# A minibinder against the β-sheet of a Bacillaceae thioesterase

The target, a thioesterase family protein from Bacillaceae: MQTTTEIIVQEVDLDYLGHVNYNKYIAYLEQGVGDWYDGVGVSHAYLAENKIGTVLVKLEVSYLKEARLGDLLRVVTTPSKVGTKSFVMRQEIYNQRDELITESTKIFVMFNISSRKSTPVIEQIRSGFVDED

The starting design, a 93-residue minibinder: DDDENGLFVLAVQDLETGLVGFYLFDNISYDRAMRLFDDDDLLRDIARAIMAQASDIGPSVLDAIEEDFDAVAEKTVELDGVTYLVTLLRMRN

Here is the predicted structure of the unmutated complex.
């Protein structure tokens, strides 16, 4: 299941030079992951009640073009691959001219917060990697 | 060797502390991953960059990664008197 998250670049996203802060690109990508979790029915309450978390093993981000105040960005979040205890998400940010401005790959590991051990990927997340036929 | 591009993870473990850090190469060939892995100076640069962010859950994360990825190469590198175990892993198709 692929999701699209729309973001309008706000003045608070800019540094003192009028540029979008690199940390804000990371935040836009994280909002995309959050919307993807919502799309597969993964709530914060469910995760907390069951002591489940995800650990971001690694993030690769390429900053290809600058975003500007008032740009309409589309954060596209695409499930790539799911293993027993890990899953991979690919993300792309496009501006209103359909130019690719940022791309990212994230590897997550499912984790039990109390035991501090990895666990199998939960069904809700796994369901997001099933092909739509 | 006929393989399409894949997702590779580089796991770097400080053998004294046991801490593990990770690096990734997305959408590269086996041959390119091996060329990067054969470059000890590059591996030392990567180790320096990622070990600053290594955490105490790194070993548990590595165990999970090893269930879903195949280790394709392993060696040690030394940096500033510290020996690191470096493992190149490829996600299974």
């Amino acid at each position: 299941m692929q999701t699209t998250t729309e973001i309008i670049v706000q003045e608070v996203d800019l540094d003192y030079l009028g540029h979008v802060n690199y940390n804000k690109y990371i935040a836009y990508l994280e909002q995309g992951v959050g919307d993807w979790y919502d799309g597969v029915g993964v709530s914060h309450a469910y995760l907390a009640e069951n002591k489940i978390g995800t650990v971001l093993v690694k993030l690769e981000v390429s900053y290809l073009k600058e975003a500007r105040l008032g740009d309409l960005l589309r954060v596209v979040t695409t499930p790539s691959k799911v293993g027993t205890k890990s899953f991979v998400m690919r993300q792309e940010i496009y501006n209103q001219r359909d130019e690719l401005i940022t791309e990212s790959t994230k590897i997550f590991v499912m984790f039990n917060i109390s035991s501090r051990k990895s666990t199998p990927v939960i069904e809700q997340i796994r369901s997001g990697f099933v092909d739509e036929d | 060797d006929d393989d399409e591009n894949g997702l590779f993870v580089l796991a770097v473990q400080d053998l004294e502390t046991g801490l593990v850090g990770f690096y990734l190469f997305d959408n590269i060939s086996y041959d390119r991953a091996m060329r990067l892995f054969d470059d000890d100076d590059l591996l030392r640069d990567i180790a320096r960059a990622i070990m600053a962010q290594a955490s105490d859950i790194g070993p548990s994360v590595l165990d999970a990664i090893e269930e879903d990825f195949d280790a394709v190469a392993e060696k040690t590198v030394e940096l500033d008197g510290v020996t690191y175990l470096v493992t190149l892993l490829r996600m299974r198709n």

The site lies mostly on the target's β-strands, where V55, V57, V88, I107, V109 and F111 form a hydrophobic surface. Around it are the charged K58, E60, K81, R90 and R116, and a loop from G83 to K85. The binder meets this surface mainly with helix 3 and strand 2, helped by strands 1 and 4. Every structure and binding outcome here is computed by a predictive model, not measured.

Each trial mutates the template, meaning the best binder so far, and only an improvement replaces it.

## Helix 3 and the loop after strand 2

Trial 1 makes V61→F and E67→D in helix 3, and the predicted effect is that binding gets far weaker. In the template, V61 rests against target V57 and E67 forms a salt bridge with target K85. The variant cannot be placed reliably on the target, so it has no contacts to read. Phenylalanine may be too bulky, or aspartate too short to reach the lysine.

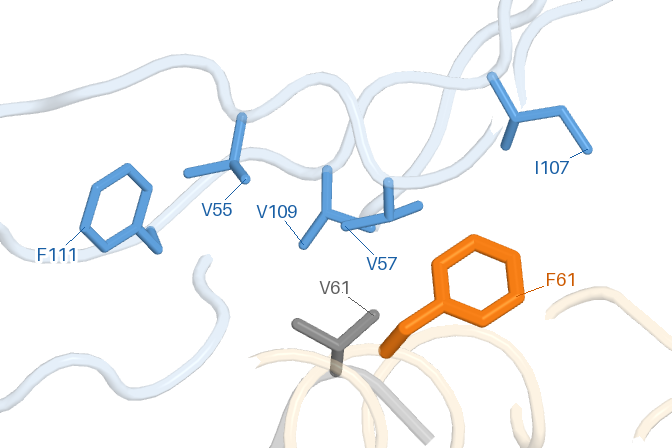
Binder V61→F near target V55, V57, I107, V109 and F111, with the old side chain gray, the new one orange and target residues blue. These views use one predicted model apiece and draw its polar contacts as dashes; only those that persist from model to model count as bonds in the text.

In trial 2, F22→L, D26→S and I57→G produce far looser predicted binding than the template. Binder F22 lies against target V57, and binder I57 covers target V55 and F111. D26, in the loop after strand 2, pairs with target R90 and hydrogen-bonds to T105, though it sits near the like-charged E60. No dependable pose emerges. All three side chains shrink, and glycine may also loosen helix 3.

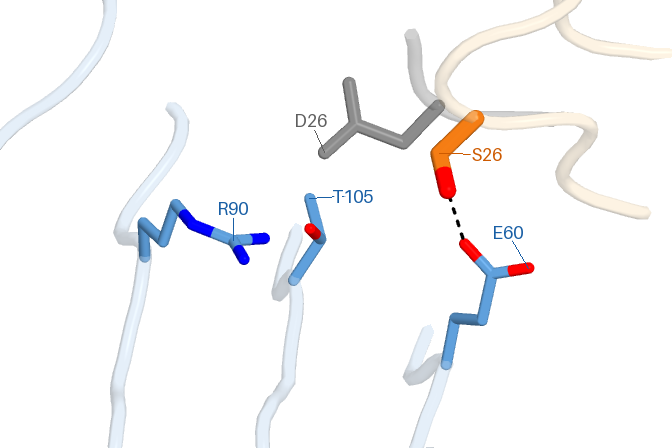
Binder D26→S beside target E60, R90 and T105.

After D26→I, I57→A and N93→D in trial 3, predicted affinity is much lower. The binder's placement is uncertain, but isoleucine cannot keep the salt bridge to target R90, and alanine offers little to target V55 and F111. The binder's terminal N93 only grazes target K81, so it has less to lose.

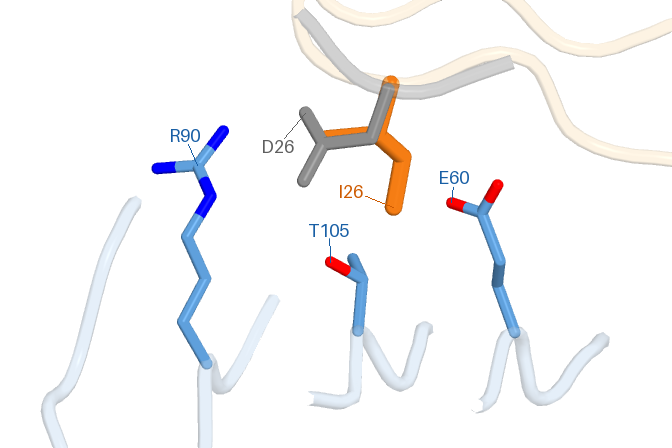
Binder D26→I, laid onto the template's pose, with target E60, R90 and T105.

What F22→H, Y23→E and D26→Q do in trial 4 is weaken predicted binding greatly. Again there is no trustworthy pose. Histidine is a more polar partner for target V57, and glutamine lacks the charge that suits target R90. Binder Y23 only brushes target K58, and its share in the loss cannot be separated.

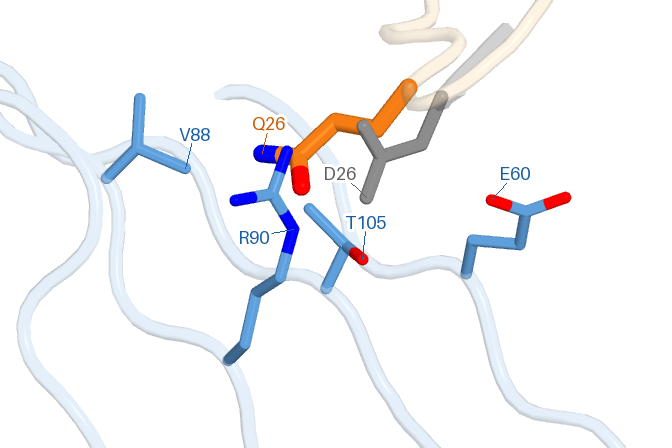
Binder D26→Q, laid onto the template's pose, with target E60, V88, R90 and T105.

## The hydrophobic face of the sheet

Swapping in V9→D and I57→L in trial 5 is expected to leave a far weaker binder. V9, on strand 1, lightly touches target I107, and the variant finds no convincing position. I suspect the cost of a charge beside hydrophobic surface, although leucine could also fit target V55 and F111 less well than isoleucine.

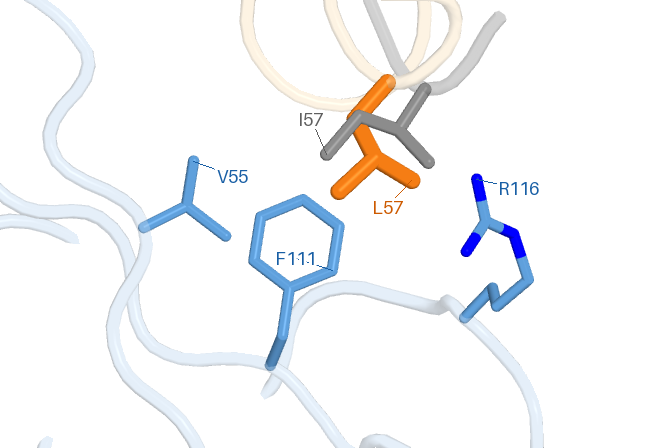
Binder I57→L beside target V55, F111 and R116.

The likely effect of trial 6, I65→T with N93→R, is much weaker predicted binding. Binder I65 reaches from helix 3 to target V57 and V109, which should suit it better than the smaller, polar threonine. Arginine at the binder's terminus might also repel target K81. Without a reliable pose, both remain inferences.

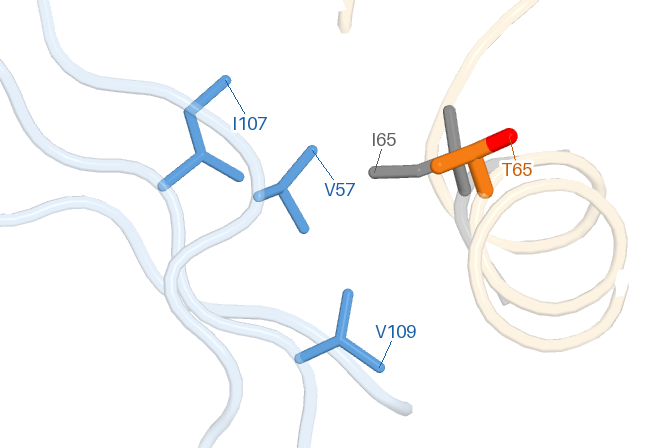
Binder I65→T with target V57, I107 and V109.

In trial 7, L7→I on strand 1 produces predicted binding about equivalent to the template's. Leucine touches target V88 and I107, whereas isoleucine touches K81 and V88, and the backbone hydrogen bond from binder F22 to target K58 disappears. Either aliphatic shape seems acceptable here. The template keeps leucine.

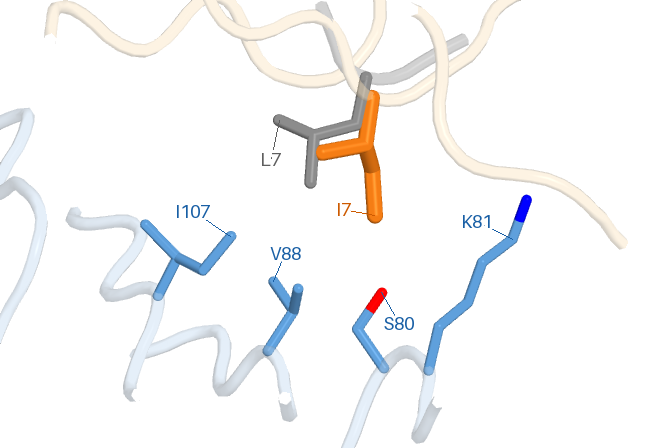
Binder L7→I with target S80, K81, V88 and I107.

After A64→M in trial 8, modelled affinity is far lower. The alanine sits on helix 3 against target K85 and V109, and with methionine the complex is no longer well defined. The helix probably lies too close to the target here to admit a long side chain.

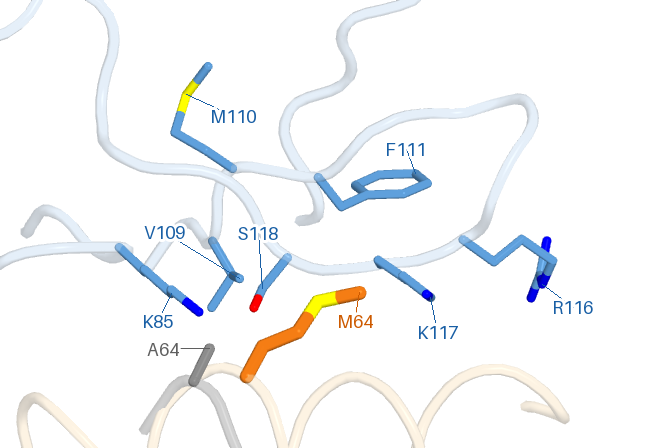
Binder A64→M among target K85, V109, F111, R116 and S118.

## Helix 2 and the borders of the site

What A49→E does in trial 9 is strengthen predicted binding. This position is on helix 2, and neither alanine nor glutamate makes a steady contact with the target, so the contacts do not explain the gain. E49 is carried into the new template.

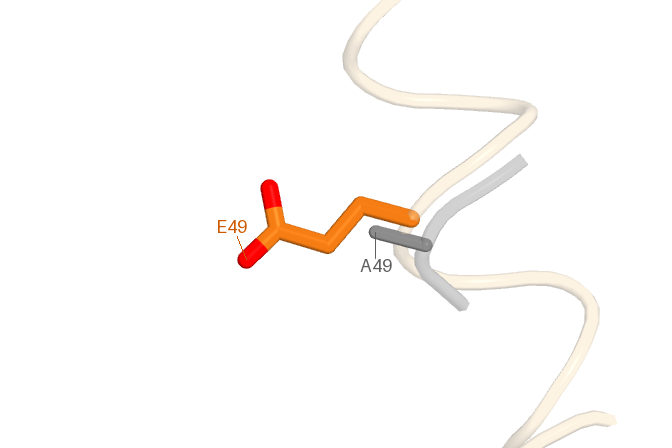
Binder A49→E, with no target residue close enough to draw.

Swapping in F22→K in trial 10 is predicted to leave a much weaker binder. The phenylalanine on strand 2 covers target V57, and the lysine variant has no settled pose. A charged side chain is presumably a poor cover for valine, particularly with target K58 next door.

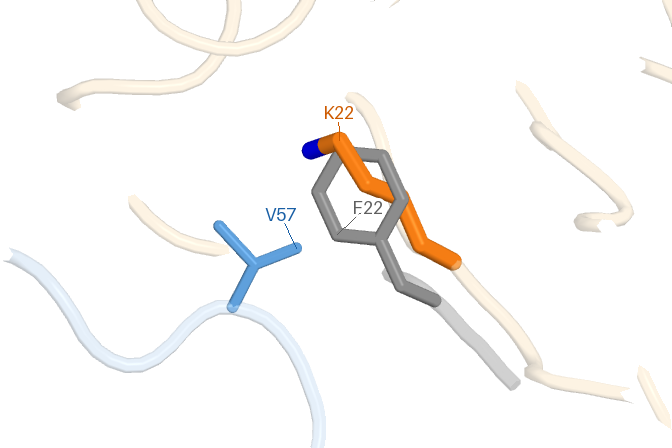
Binder F22→K beside target V57.

Trial 11 combines L7→I, A64→G and N93→D, and the effect is stronger predicted binding. Binder I7 keeps target V88 but leaves I107. G64 exchanges alanine's packing for a backbone hydrogen bond to target S118, and D93 turns a glancing contact with target K81 into a salt bridge. Meanwhile binder F22 loses its backbone bond to target K58, and binder E67 its salt bridge to target K85.

Since L7→I alone changes little in trial 7, the new polar contacts are plausible sources of the gain, though neither is isolated. All three mutations enter the template.

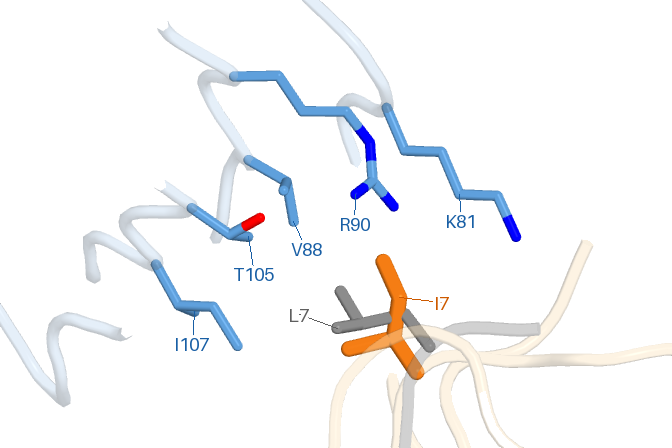
Binder L7→I with target K81, V88, R90, T105 and I107.

## Strand 2 and the target's G83–K85 loop

In trial 12, D1→N, L24→P and N27→D produce looser predicted binding than the template. Binder L24 spreads from strand 2 across target K58, E60, T105 and I107, while proline retains only K58. Binder D27 gains a salt bridge to target R90 and binder V61 picks up target V55, apparently without making up the loss. Binder position 1 has no steady contact either way.

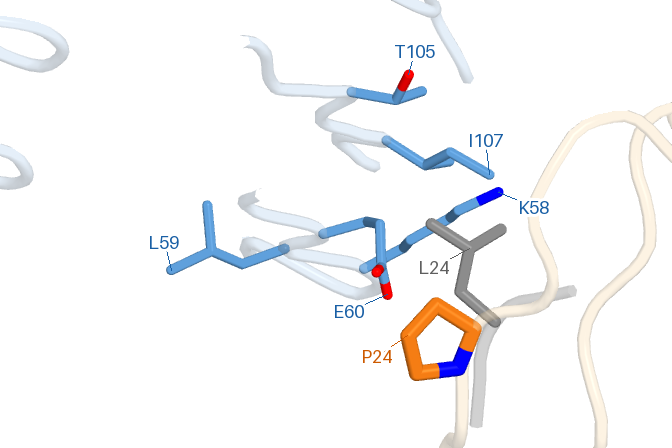
Binder L24→P with target K58, L59, E60, T105 and I107.

After F22→L, L24→Y and S60→M in trial 13, computed affinity is far lower. The variant cannot be positioned with confidence. Binder S60, on helix 3, nestles against target F111 and hydrogen-bonds to the backbone of target R116, a bond methionine's side chain cannot replace. Leucine may also cover target V57 less well, and tyrosine may crowd the space L24 fills.

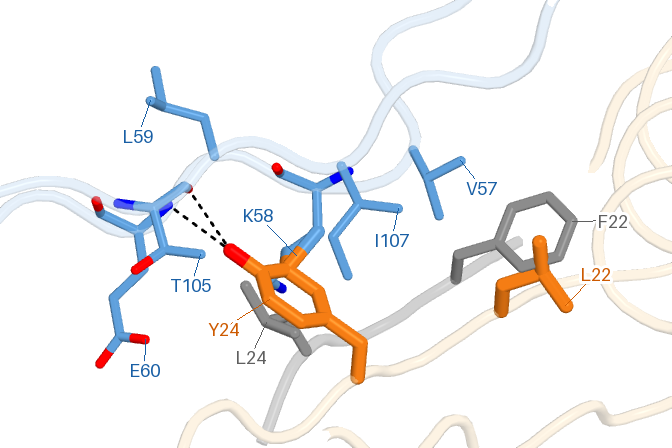
Binder L24→Y and F22→L with target V57, K58, E60, T105 and I107.

What D68→Q does in trial 14 is weaken predicted binding sharply. Binder D68, on helix 3, tucks against target G83 and T84, hydrogen-bonding to the backbone of T84, K85 and S86 and to the S86 side chain. A compact carboxylate suits such a cradle of donors. Glutamine gives no reliable pose, probably because it is longer and uncharged.

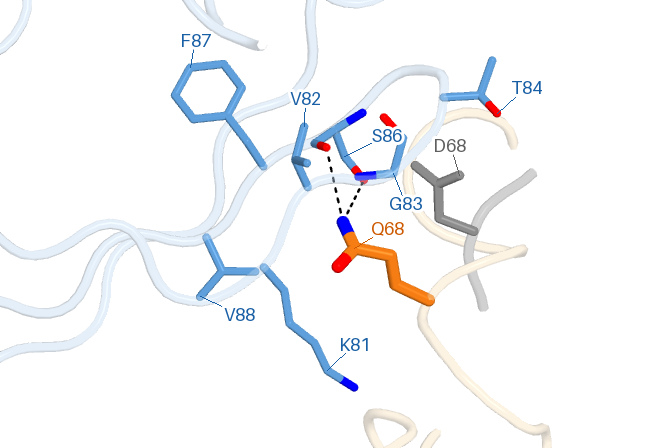
Binder D68→Q beside target K81, G83, T84 and S86.

## Around target K58 and E60

Swapping in Y23→R and I50→A in trial 15 is expected to leave a far weaker binder. Both original residues, on strand 2 and helix 2, skim target K58. Arginine now puts a positive charge near that lysine, and alanine makes no steady contact. Binder L24 gains a backbone hydrogen bond to target E60 and contact with target K106, and binder E49 pairs with K58. Repulsion, or poorer packing within the binder, may outweigh these additions.

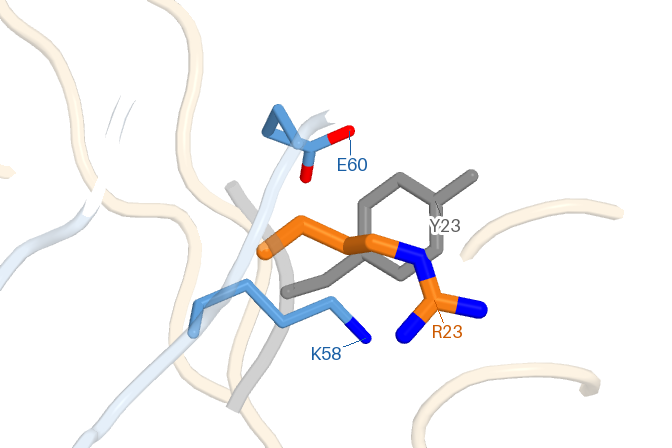
Binder Y23→R with target K58 and E60.

Trial 16 makes L24→P alone, and the effect is weaker predicted binding. Proline holds none of leucine's contacts. Binder S60 leaves target F111 and gains a hydrogen bond to the backbone of target S118, while binder V61 reaches target V55. This suggests that the binder shifts when the leucine goes.

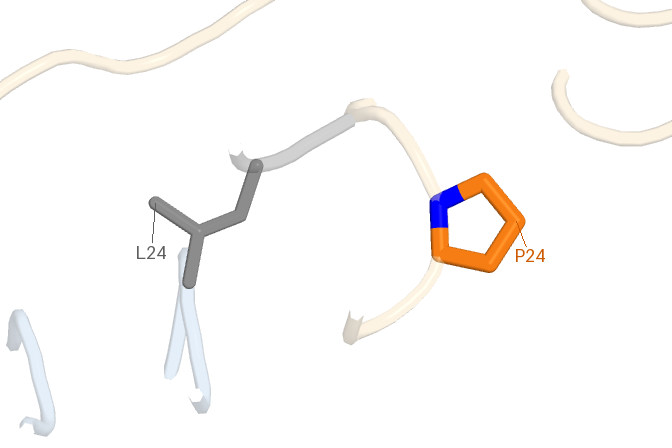
Binder L24→P, with the old binder laid onto the new pose and no target residue close enough to draw.

In trial 17, L24→P with D26→P produces tighter predicted binding than the template. P24 now lies against target K58 and E60. P26 stays against target T105, giving up aspartate's hydrogen bond and its salt bridge to target R90, but also removing a negative charge near E60. Binder Y23 and I50 close around target K58, and binder E49 forms a salt bridge with it.

The only difference from trial 16 is D26→P, so that mutation accounts for the reversal when P24 is present. It may stiffen the loop or relieve repulsion, but it is never tried alone. Both prolines join the template.

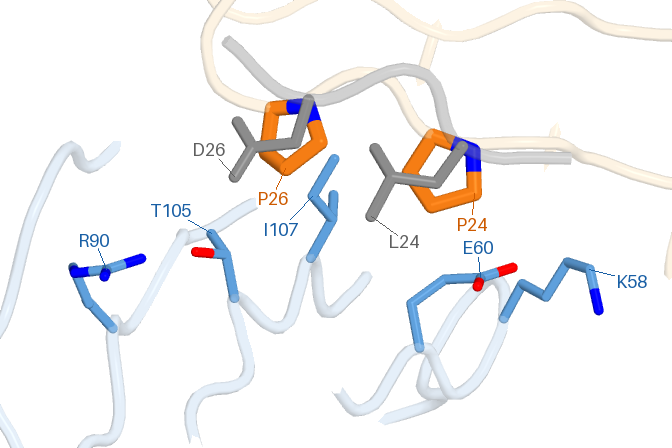
Binder L24→P and D26→P with target K58, E60, R90, T105 and I107.

After Y23→R, Q53→S and V82→R in the binder in trial 18, predicted affinity is lower. Arginine loses tyrosine's contact with target K58, and binder E49 and I50 release that lysine too. Binder position 53 grazes K58 either way, and binder position 82, on strand 4, has no steady contact. Both variants carrying R23 fare poorly, which casts suspicion on it without isolating it.

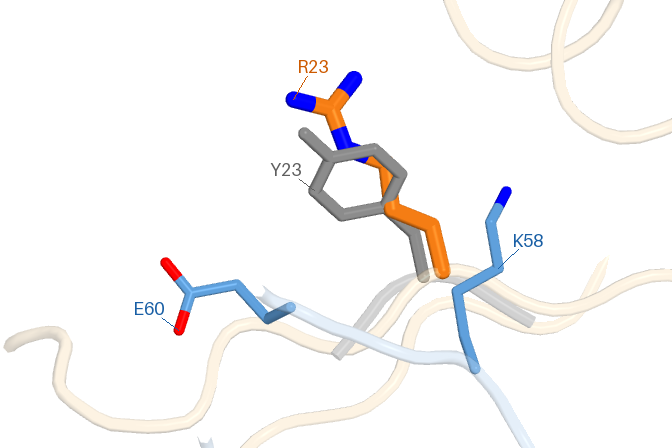
Binder Y23→R, drawn with target K58 and E60.

## The whole interface

The best design comes from trial 17 and carries L7→I, L24→P, D26→P, A49→E, A64→G and N93→D. It is predicted to bind far better than the start, and its interface is modelled with confidence.

Its sequence: DDDENGIFVLAVQDLETGLVGFYPFPNISYDRAMRLFDDDDLLRDIAREIMAQASDIGPSVLDGIEEDFDAVAEKTVELDGVTYLVTLLRMRD

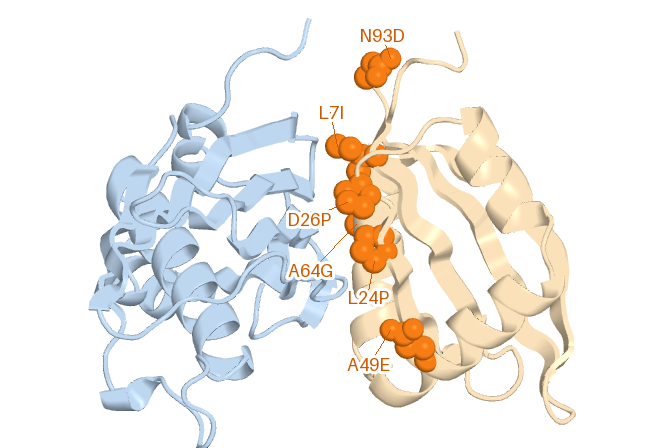
The final complex, with the target pale blue, the binder pale orange and side chains that differ from the start as orange spheres.

The predictions favor a closely fitted hydrophobic cover for target V55, V57, V109 and F111, supplied by the binder's aromatic F22 and aliphatic I57, V61 and I65. Binder I7 and M91 extend that cover over target V88. Along helix 3, they favor small residues at 60 and 64, and aspartate at 68 to meet the backbone of the target's loop.

At the rim, the favored design answers positive charges with acids: binder E49, D56 and D93 pair with target K58, R116 and K81 respectively, while binder Y23 and I50 flank K58. At binder position 24, leucine is preferred to proline unless proline also occupies 26.

The clearest things to avoid in the binder, each tested singly, are lysine at 22, methionine at 64 and glutamine at 68. With less certainty, because the mutations come in groups, the predictions also disfavor arginine at 23, a charge at 9, a bulky ring at 61, and smaller or more polar residues at 57 and 65.